How does a protein grip a surface that is greasy and acidic at once? This site on the enamine deaminase RidA from Microbacteriaceae mixes leucines and aromatic rings, which favor burial, with carboxylates, which are costly to take out of water. Our binder is a nanobody. Every structure and every effect described here is computed, not measured.

Target sequence: MTTLTIGPDRQAIVTTLWTPFYESSGVPAAIRDGDVLRATGHTGEDEDLTFSADAAHQIRRTFVNLGGTLQEAGFAWADVVELRSFHVGLRDQAEALQAIADEFLGRPLPAWTAVGVPELWDEGSVVEMSCTAVRRGR

Starting nanobody: DVQLVESGGGVVQPGGSLRLSCVASGYISNFDVLGWYRQAPGKEREKVAHITRDGTTGYADSAKGRFTISRDESKNTVYLQMNSLRPEDTAAYYCRAAVYRFGREYWGQGTLVTVSS

Predicted structure:
Amino acid sequence: MTTLTIGPDRQAIVTTLWTPFYESSGVPAAIRDGDVLRATGHTGEDEDLTFSADAAHQIRRTFVNLGGTLQEAGFAWADVVELRSFHVGLRDQAEALQAIADEFLGRPLPAWTAVGVPELWDEGSVVEMSCTAVRRGR
Amino acid sequence: DVQLVESGGGVVQPGGSLRLSCVASGYISNFDVLGWYRQAPGKEREKVAHITRDGTTGYADSAKGRFTISRDESKNTVYLQMNSLRPEDTAAYYCRAAVYRFGREYWGQGTLVTVSS
Repeated sequence: MTTLTIGPDRQAIVTTLWTPFYESSGVPAAIRDGDVLRATGHTGEDEDLTFSADAAHQIRRTFVNLGGTLQEAGFAWADVVELRSFHVGLRDQAEALQAIADEFLGRPLPAWTAVGVPELWDEGSVVEMSCTAVRRGR
Repeated sequence: DVQLVESGGGVVQPGGSLRLSCVASGYISNFDVLGWYRQAPGKEREKVAHITRDGTTGYADSAKGRFTISRDESKNTVYLQMNSLRPEDTAAYYCRAAVYRFGREYWGQGTLVTVSS
């Protein structure tokens, strides 16, 4: 994992998984600006960059992948203040989404917008999430 | 664009070995994941093995202990060494190459493996 200093108290977070994408696109896994982290949208791919046909599996993978970026940046799930999620077939995912989210998020839940979309960029991808996290003095 | 060409398939007796090769038209170092899949007649295509850019490998349960994926960047080739072959390994075998995020994936045309007495 590499952090890149890009200004006073500002870093681009580039995890090992994210490195080739960052090198080709310039988009990091997250930007940390002081005590605030803004994570790029993460998707639910497995380690072989495939997407399970099981949406619940993709939901769990999305939390794991985004959680990896949070952890590498020095943030915890409890630091997340805003979550945005995008779903192909949101209503069919709703029960699984809620159950799996409870495994990662504390109460009260972050400010959360979940929307249904016609498609995500990668074929077979049905869940994508981004977030803002804030910590103080940690 | 990227083209993948498999070779090394053929007919082999049970217990035999084959080595499949996949040559890419671009450099294999440009891909985040390289892998082998197979499809038997009347079945869904399934993963056999993958190798990531950093050399981490993963195998389907049916392949563990018998098959080994590897890569040789000097020959621009990814390999699948298949040992102790069984009739249920009979399938068309396909090479896959993928790039992370907005991921393009590329597939070869396949090479046929038949395991029979």

Residues are numbered sequentially along each chain, without an antibody scheme. At the start, the binder's CDR3 sets Tyr100, Arg101 and Phe102 among target residues Leu17, Trp18, Phe21 and Trp121. Binder residues Val33, Lys47, His50 and Arg96 gather around the target loop carrying Asp48 and Leu49. All replacements are in the binder.

What happens with His50Arg/Phe102Tyr?

Prediction: The pair is predicted to destabilize the complex, so we keep the starting design. His50 in CDR2 rests against target Asp48, while Phe102 lies against target Phe21 and Trp121. The variant cannot be placed reliably on the target, and we cannot apportion the loss between its replacements.

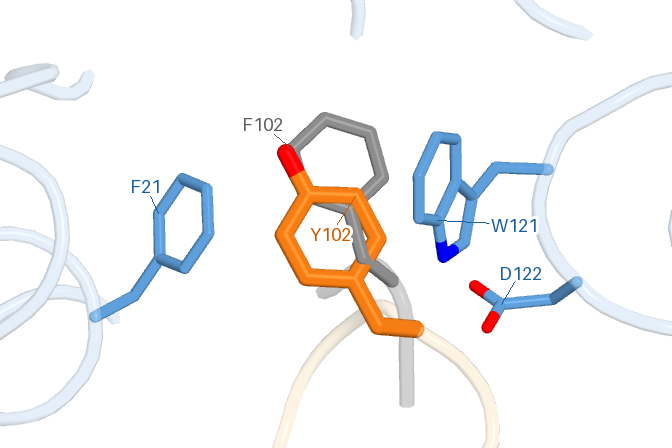
Phe102Tyr is shown with the old side chain in gray, the new one in orange, and target Phe21, Trp121 and Asp122 in blue. Throughout, dashed lines are the polar contacts of just the one model drawn; the discussion ignores those that don't recur across predictions.

How does Phe102Trp/Arg104Asn, in CDR3, fare?

Prediction: It brings a predicted gain and becomes the best design so far. Trp102 keeps the packing against target Phe21 and Trp121 and the backbone hydrogen bond to Asp122. Neither residue at 104 has a lasting partner. The broader indole may suit the aromatic patch, but this variant cannot tell us which replacement helps.

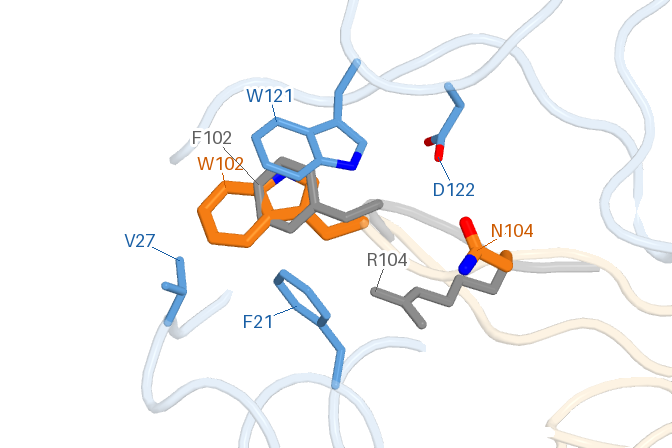
Phe102Trp/Arg104Asn appears with target Phe21, Val27, Trp121 and Asp122.

What does Arg101Tyr do?

Prediction: It is predicted to destabilize the complex greatly, and arginine stays. Arg101 lies along target Trp18 and Phe21, hydrogen bonds to the Gly41 backbone and forms a salt bridge with Glu128. Tyrosine offers a ring and a hydroxyl but no positive charge, and no dependable arrangement of the complex emerges.

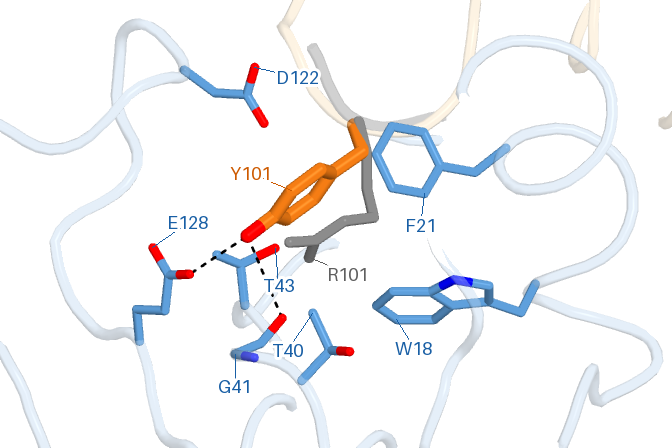
Arg101Tyr is drawn among target Trp18, Phe21, Gly41 and Glu128.

And an aliphatic side chain there, Arg101Leu?

Prediction: This is another large predicted loss, with the binder's placement uncertain. Leucine is greasy enough for the target's rings, but its side chain can neither donate a hydrogen bond nor pair with Glu128. Packing alone seems insufficient here, and we keep Arg101.

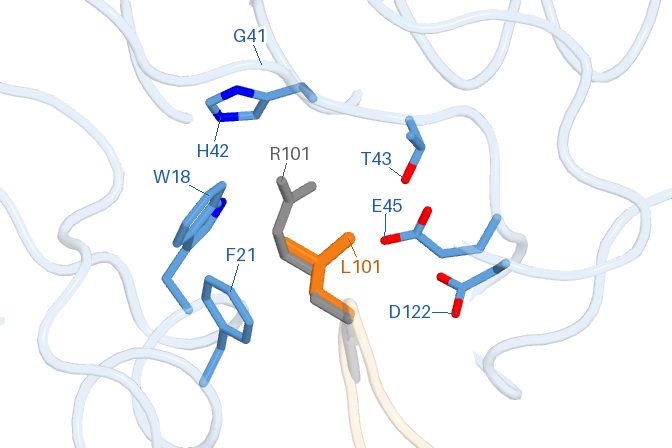
Arg101Leu is drawn with target Trp18, Phe21, Gly41 and Glu45.

What about His50Arg on its own?

Prediction: A large predicted loss follows, so His50 remains. You might expect arginine to welcome target Asp48, which the histidine touches, yet no trustworthy bound structure results. Perhaps the compact ring fits where a longer side chain cannot.

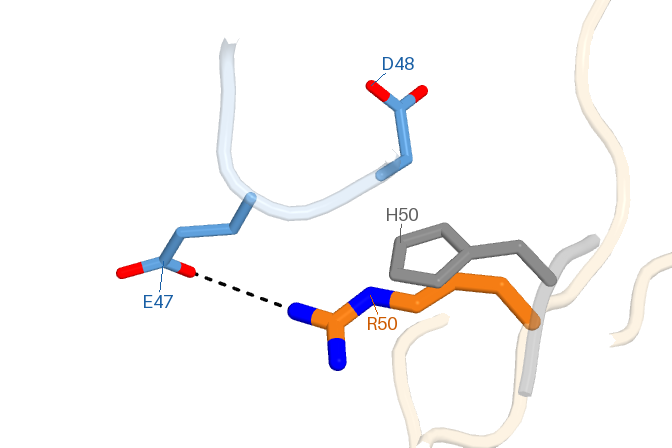
His50Arg is shown beside target Glu47 and Asp48.

What do you expect from Ile28Leu in CDR1?

Prediction: Predicted stability is essentially unchanged, and Ile28 is retained. Neither isomer keeps in contact with the target, so moving the branch point presumably matters little to the interface.

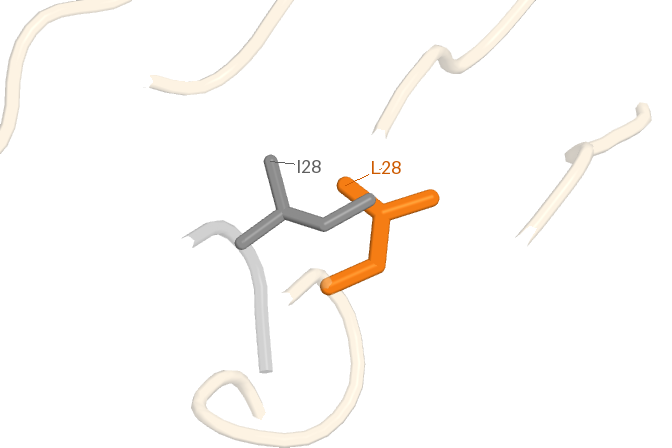
Ile28Leu is shown with no target residue near enough to draw.

How about Asp32Tyr, in the same loop?

Prediction: This replacement is predicted to stabilize the complex, and we carry it forward. Aspartate only grazes target Pro20 and Leu49, whereas tyrosine settles against Thr16, Leu17 and Leu49. Binder Ala98 also comes to meet target Leu49, and binder Val99 meets target Pro20 and Phe21. A ring probably suits this largely nonpolar patch better than a carboxylate does.

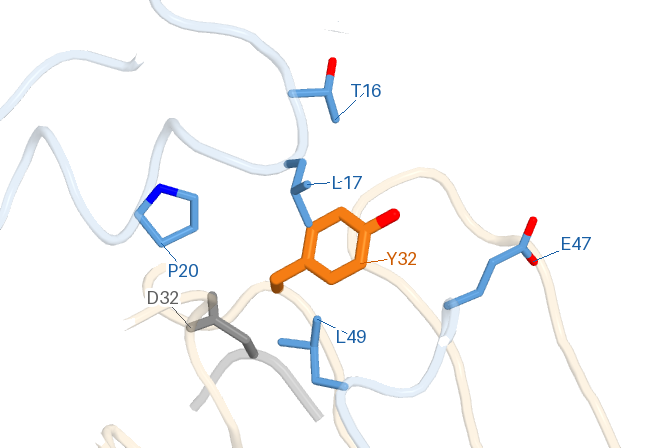
Asp32Tyr appears with target Thr16, Leu17, Pro20 and Leu49.

Where does Tyr32Phe/Tyr100Arg take us?

Prediction: The predicted loss is large, and both tyrosines stay. Tyr100 lies against target Leu17, Trp18, Glu45 and Leu49 and hydrogen bonds to the Thr43 backbone. Bringing a charge near those hydrophobic residues may be costly, as may removing the Tyr32 hydroxyl, but the variant gives no reliable structure to inspect.

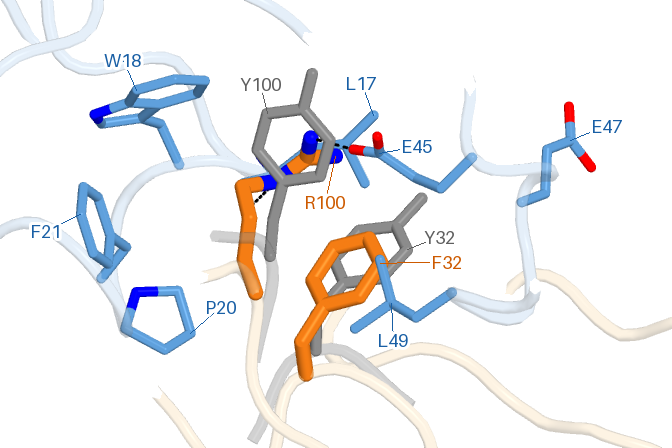
Tyr32Phe/Tyr100Arg is shown with target Leu17, Trp18, Glu45 and Leu49.

What comes of removing a methyl group in CDR2, with Thr52Ser?

Prediction: It is predicted to destabilize the complex sharply, so threonine is kept. Either residue merely brushes target Glu47, which does not explain the result. Elsewhere, binder Tyr100 gains a hydrogen bond to target Glu45, while binder Tyr32, Ala98 and Val99 lose their packing with target Thr16, Leu49 and Pro20, respectively. The methyl may help seat the loops indirectly.

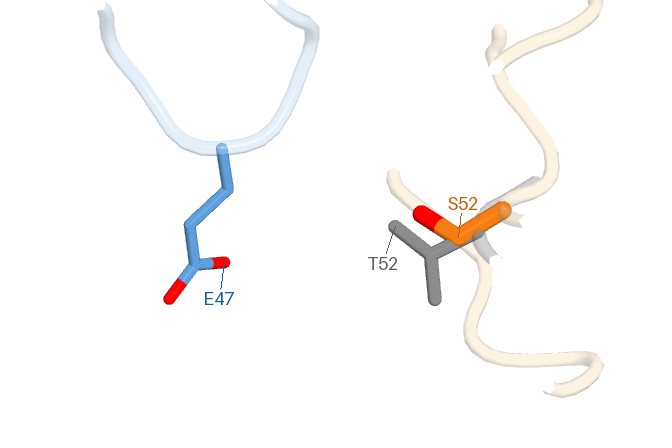
Thr52Ser is drawn next to target Glu47.

Suppose ring and charge trade places, as in Tyr100Arg/Arg101Phe?

Prediction: The exchange gives a large predicted loss and is dropped. Arg100 still lies against target Leu17, Trp18 and Leu49 and forms a salt bridge with Glu45. Phe101 retains only target Phe21, giving up Trp18, Gly41 and Glu128. A new salt bridge next door apparently cannot make up for what is lost.

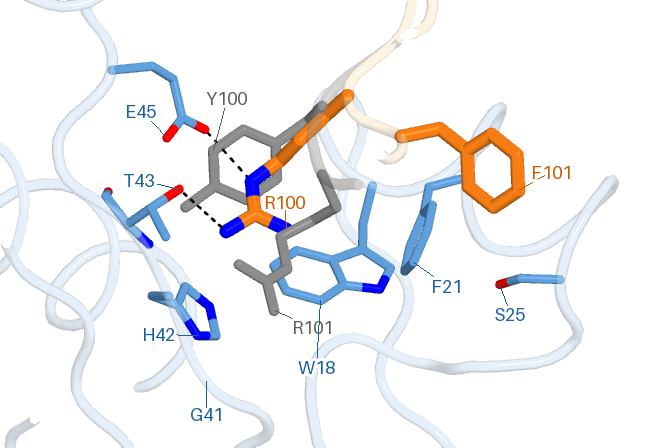
Tyr100Arg/Arg101Phe appears among target Trp18, Phe21, Gly41 and Glu45.

What is the effect of Arg96Gln/Trp102Met?

Prediction: Together they are predicted to destabilize the complex severely, and neither is kept. Arg96 in CDR3 hydrogen bonds to the backbone of target Asp48 and Leu49, while the shorter glutamine finds no steady partner. Met102 holds on to target Phe21 but loses the Trp121 packing and the backbone hydrogen bonds to Trp121 and Asp122. Either change could be responsible.

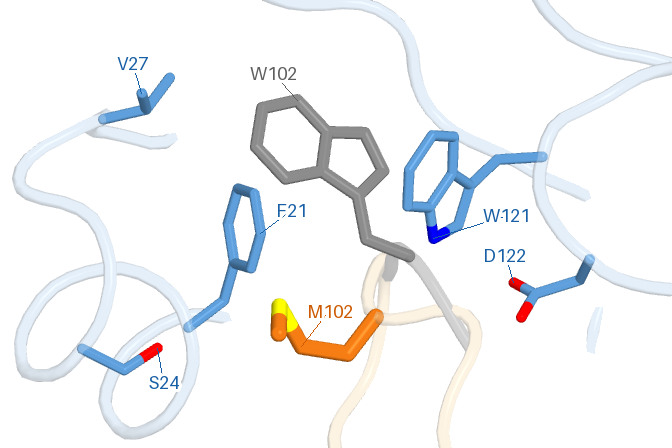
Trp102Met is shown with target Phe21, Val27, Trp121 and Asp122.

How would you judge Tyr32Phe/Arg101Asn?

Prediction: We see a large predicted loss and set the variant aside. Phe32 keeps target Leu17 and Leu49 but lets go of Thr16. Asn101 preserves the contact with target Phe21 and the hydrogen bond to Gly41, yet loses Trp18 and Glu128, and binder Val99 parts from target Phe21. The missing salt bridge is a plausible cause, though it is not isolated here.

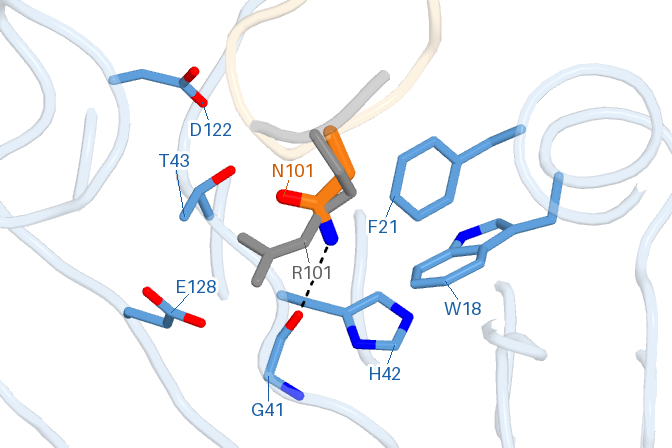
Arg101Asn is drawn with target Trp18, Phe21, Gly41 and Glu128.

What if Asn104Arg restores the original residue?

Prediction: The reversal is predicted to destabilize the complex, so Asn104 stays. Asparagine skims target Phe21, and arginine makes no persistent contact. Binder Val99 loses target Phe21, while binder Tyr100 shifts its hydrogen bond from target Thr43 to Glu45. This suggests that Asn104 contributes to the earlier gain with Trp102, perhaps by shaping CDR3.

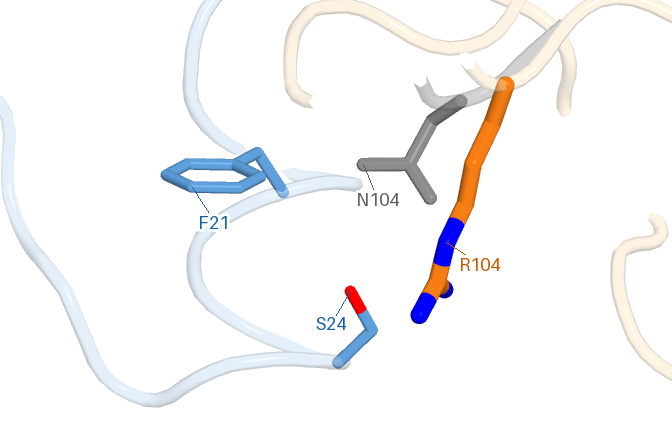
Asn104Arg appears near target Phe21 and Ser24.

What follows from Phe31Tyr/Arg101Asn?

Prediction: The result is a large predicted loss, and the best design so far stands. Either ring at CDR1 position 31 scarcely reaches target Pro20, while Asn101 keeps only Phe21 among the arginine's target partners. Binder Arg53 and Val99 lose packing with target Pro20 and Phe21, and Trp102 loses its backbone hydrogen bond to target Asp122. The contacts point toward position 101, without proving it.

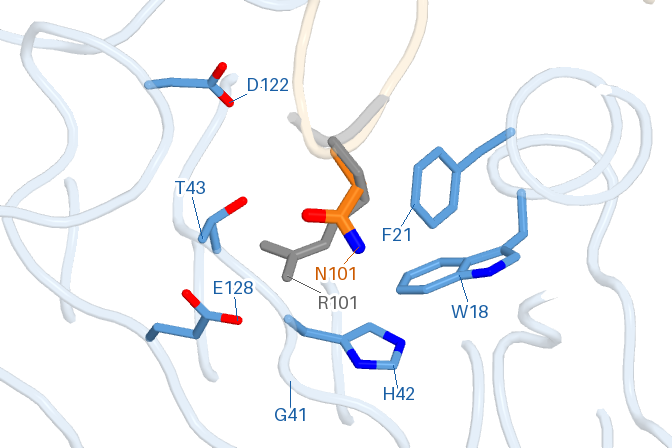
Arg101Asn is shown amid target Trp18, Phe21, Gly41, Asp122 and Glu128.

And Arg96Gly/Arg101Asn?

Prediction: This variant is predicted to destabilize the complex greatly and is discarded. The binder sits differently, with Gly96 just brushing target Leu17 and Asn101 meeting target His42 and Asn65, hydrogen bonded to the histidine. The arginines' bonds to target Asp48, Leu49, Gly41 and Glu128 are gone, which suggests that they help set the binder's orientation.

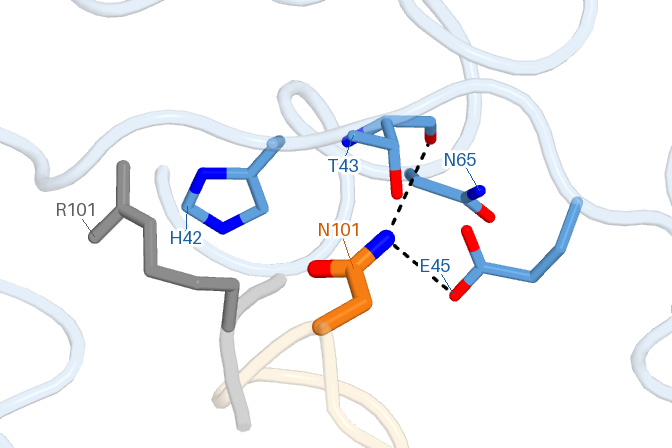
Arg101Asn is drawn with target His42, Thr43, Glu45 and Asn65, with the old binder overlaid on the new pose.

What do you make of Tyr100Ile/Arg101Lys?

Prediction: It yields a large predicted gain and becomes the best design so far. Ile100 gives up target Glu45 and the hydrogen bond to Thr43, keeps Leu17, Trp18 and Leu49, and adds Phe21. Lys101 preserves the arginine's contacts, including target Gly41 and Glu128. Binder Arg53 gains a salt bridge with target Glu23, and Trp102 reaches target Ser25 and Val27. Slimmer side chains may let CDR3 seat more snugly, although the credit belongs to the pair.

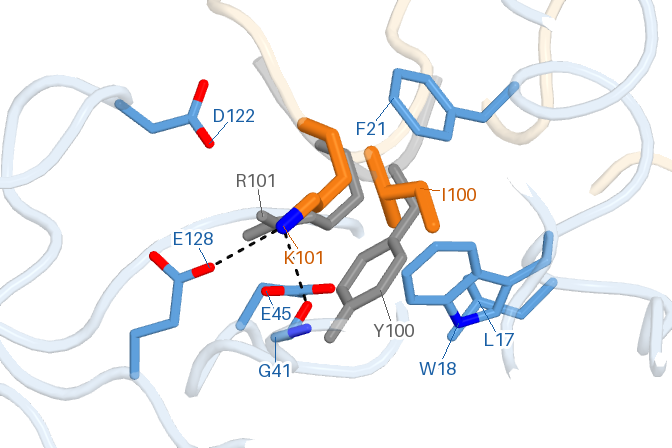
Tyr100Ile/Arg101Lys appears with target Leu17, Trp18, Phe21, Gly41 and Glu128.

How does Lys101Arg/Trp102Phe compare?

Prediction: It is a predicted loss, so Lys101 and Trp102 remain. Arginine makes the same contacts as lysine. Phe102 keeps target Phe21 and Trp121 and adds a backbone hydrogen bond to Asp122, but no longer covers Ser25 and Val27. The salt bridge from binder Arg53 to target Glu23 also disappears. The smaller ring may be at fault, but the two replacements are not separated.

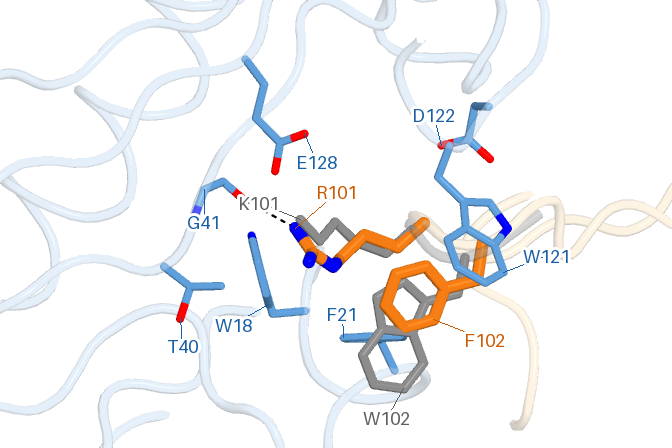
Lys101Arg/Trp102Phe is shown with target Trp18, Phe21, Trp121, Asp122 and Glu128.

The best design overall carries Asp32Tyr/Tyr100Ile/Arg101Lys/Phe102Trp/Arg104Asn. It shows a large predicted gain over the start, and its interface is modelled with confidence.

Final nanobody: DVQLVESGGGVVQPGGSLRLSCVASGYISNFYVLGWYRQAPGKEREKVAHITRDGTTGYADSAKGRFTISRDESKNTVYLQMNSLRPEDTAAYYCRAAVIKWGNEYWGQGTLVTVSS

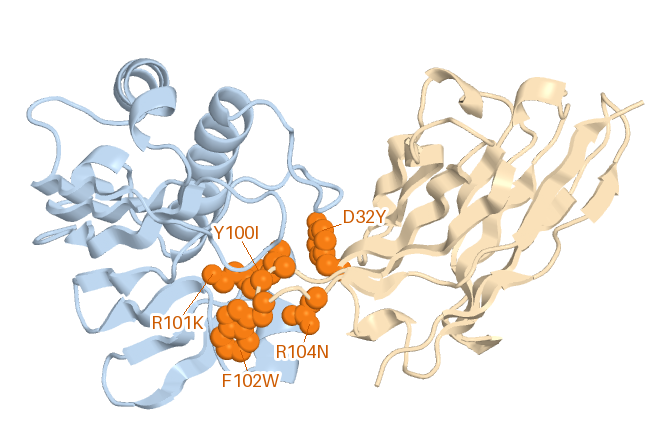
The whole final complex is shown with the target in pale blue, the binder in pale orange, and side chains that differ from the start as orange spheres.

So what does this target want from a binder? The predictions favor a long, positively charged side chain at binder position 101, able to lie along target Trp18 and Phe21 and reach Gly41 and Glu128. Around it they favor hydrophobic coverage: tyrosine at 32 and isoleucine at 100 against target Leu17 and Leu49, and tryptophan at 102 against target Phe21 and Trp121. The isoleucine is supported only alongside other changes, as is the tryptophan.

The favored design also keeps binder Lys47, His50 and Arg96 at the target's Asp48 loop, and binder Arg53 opposite target Glu23. The predictions argue against a neutral residue at 101 and arginine at 50 or 104, and, less directly, against arginine at 100 or losing Arg96. They also favor leaving Thr52 alone, a reminder that a residue can hardly touch the target and still matter.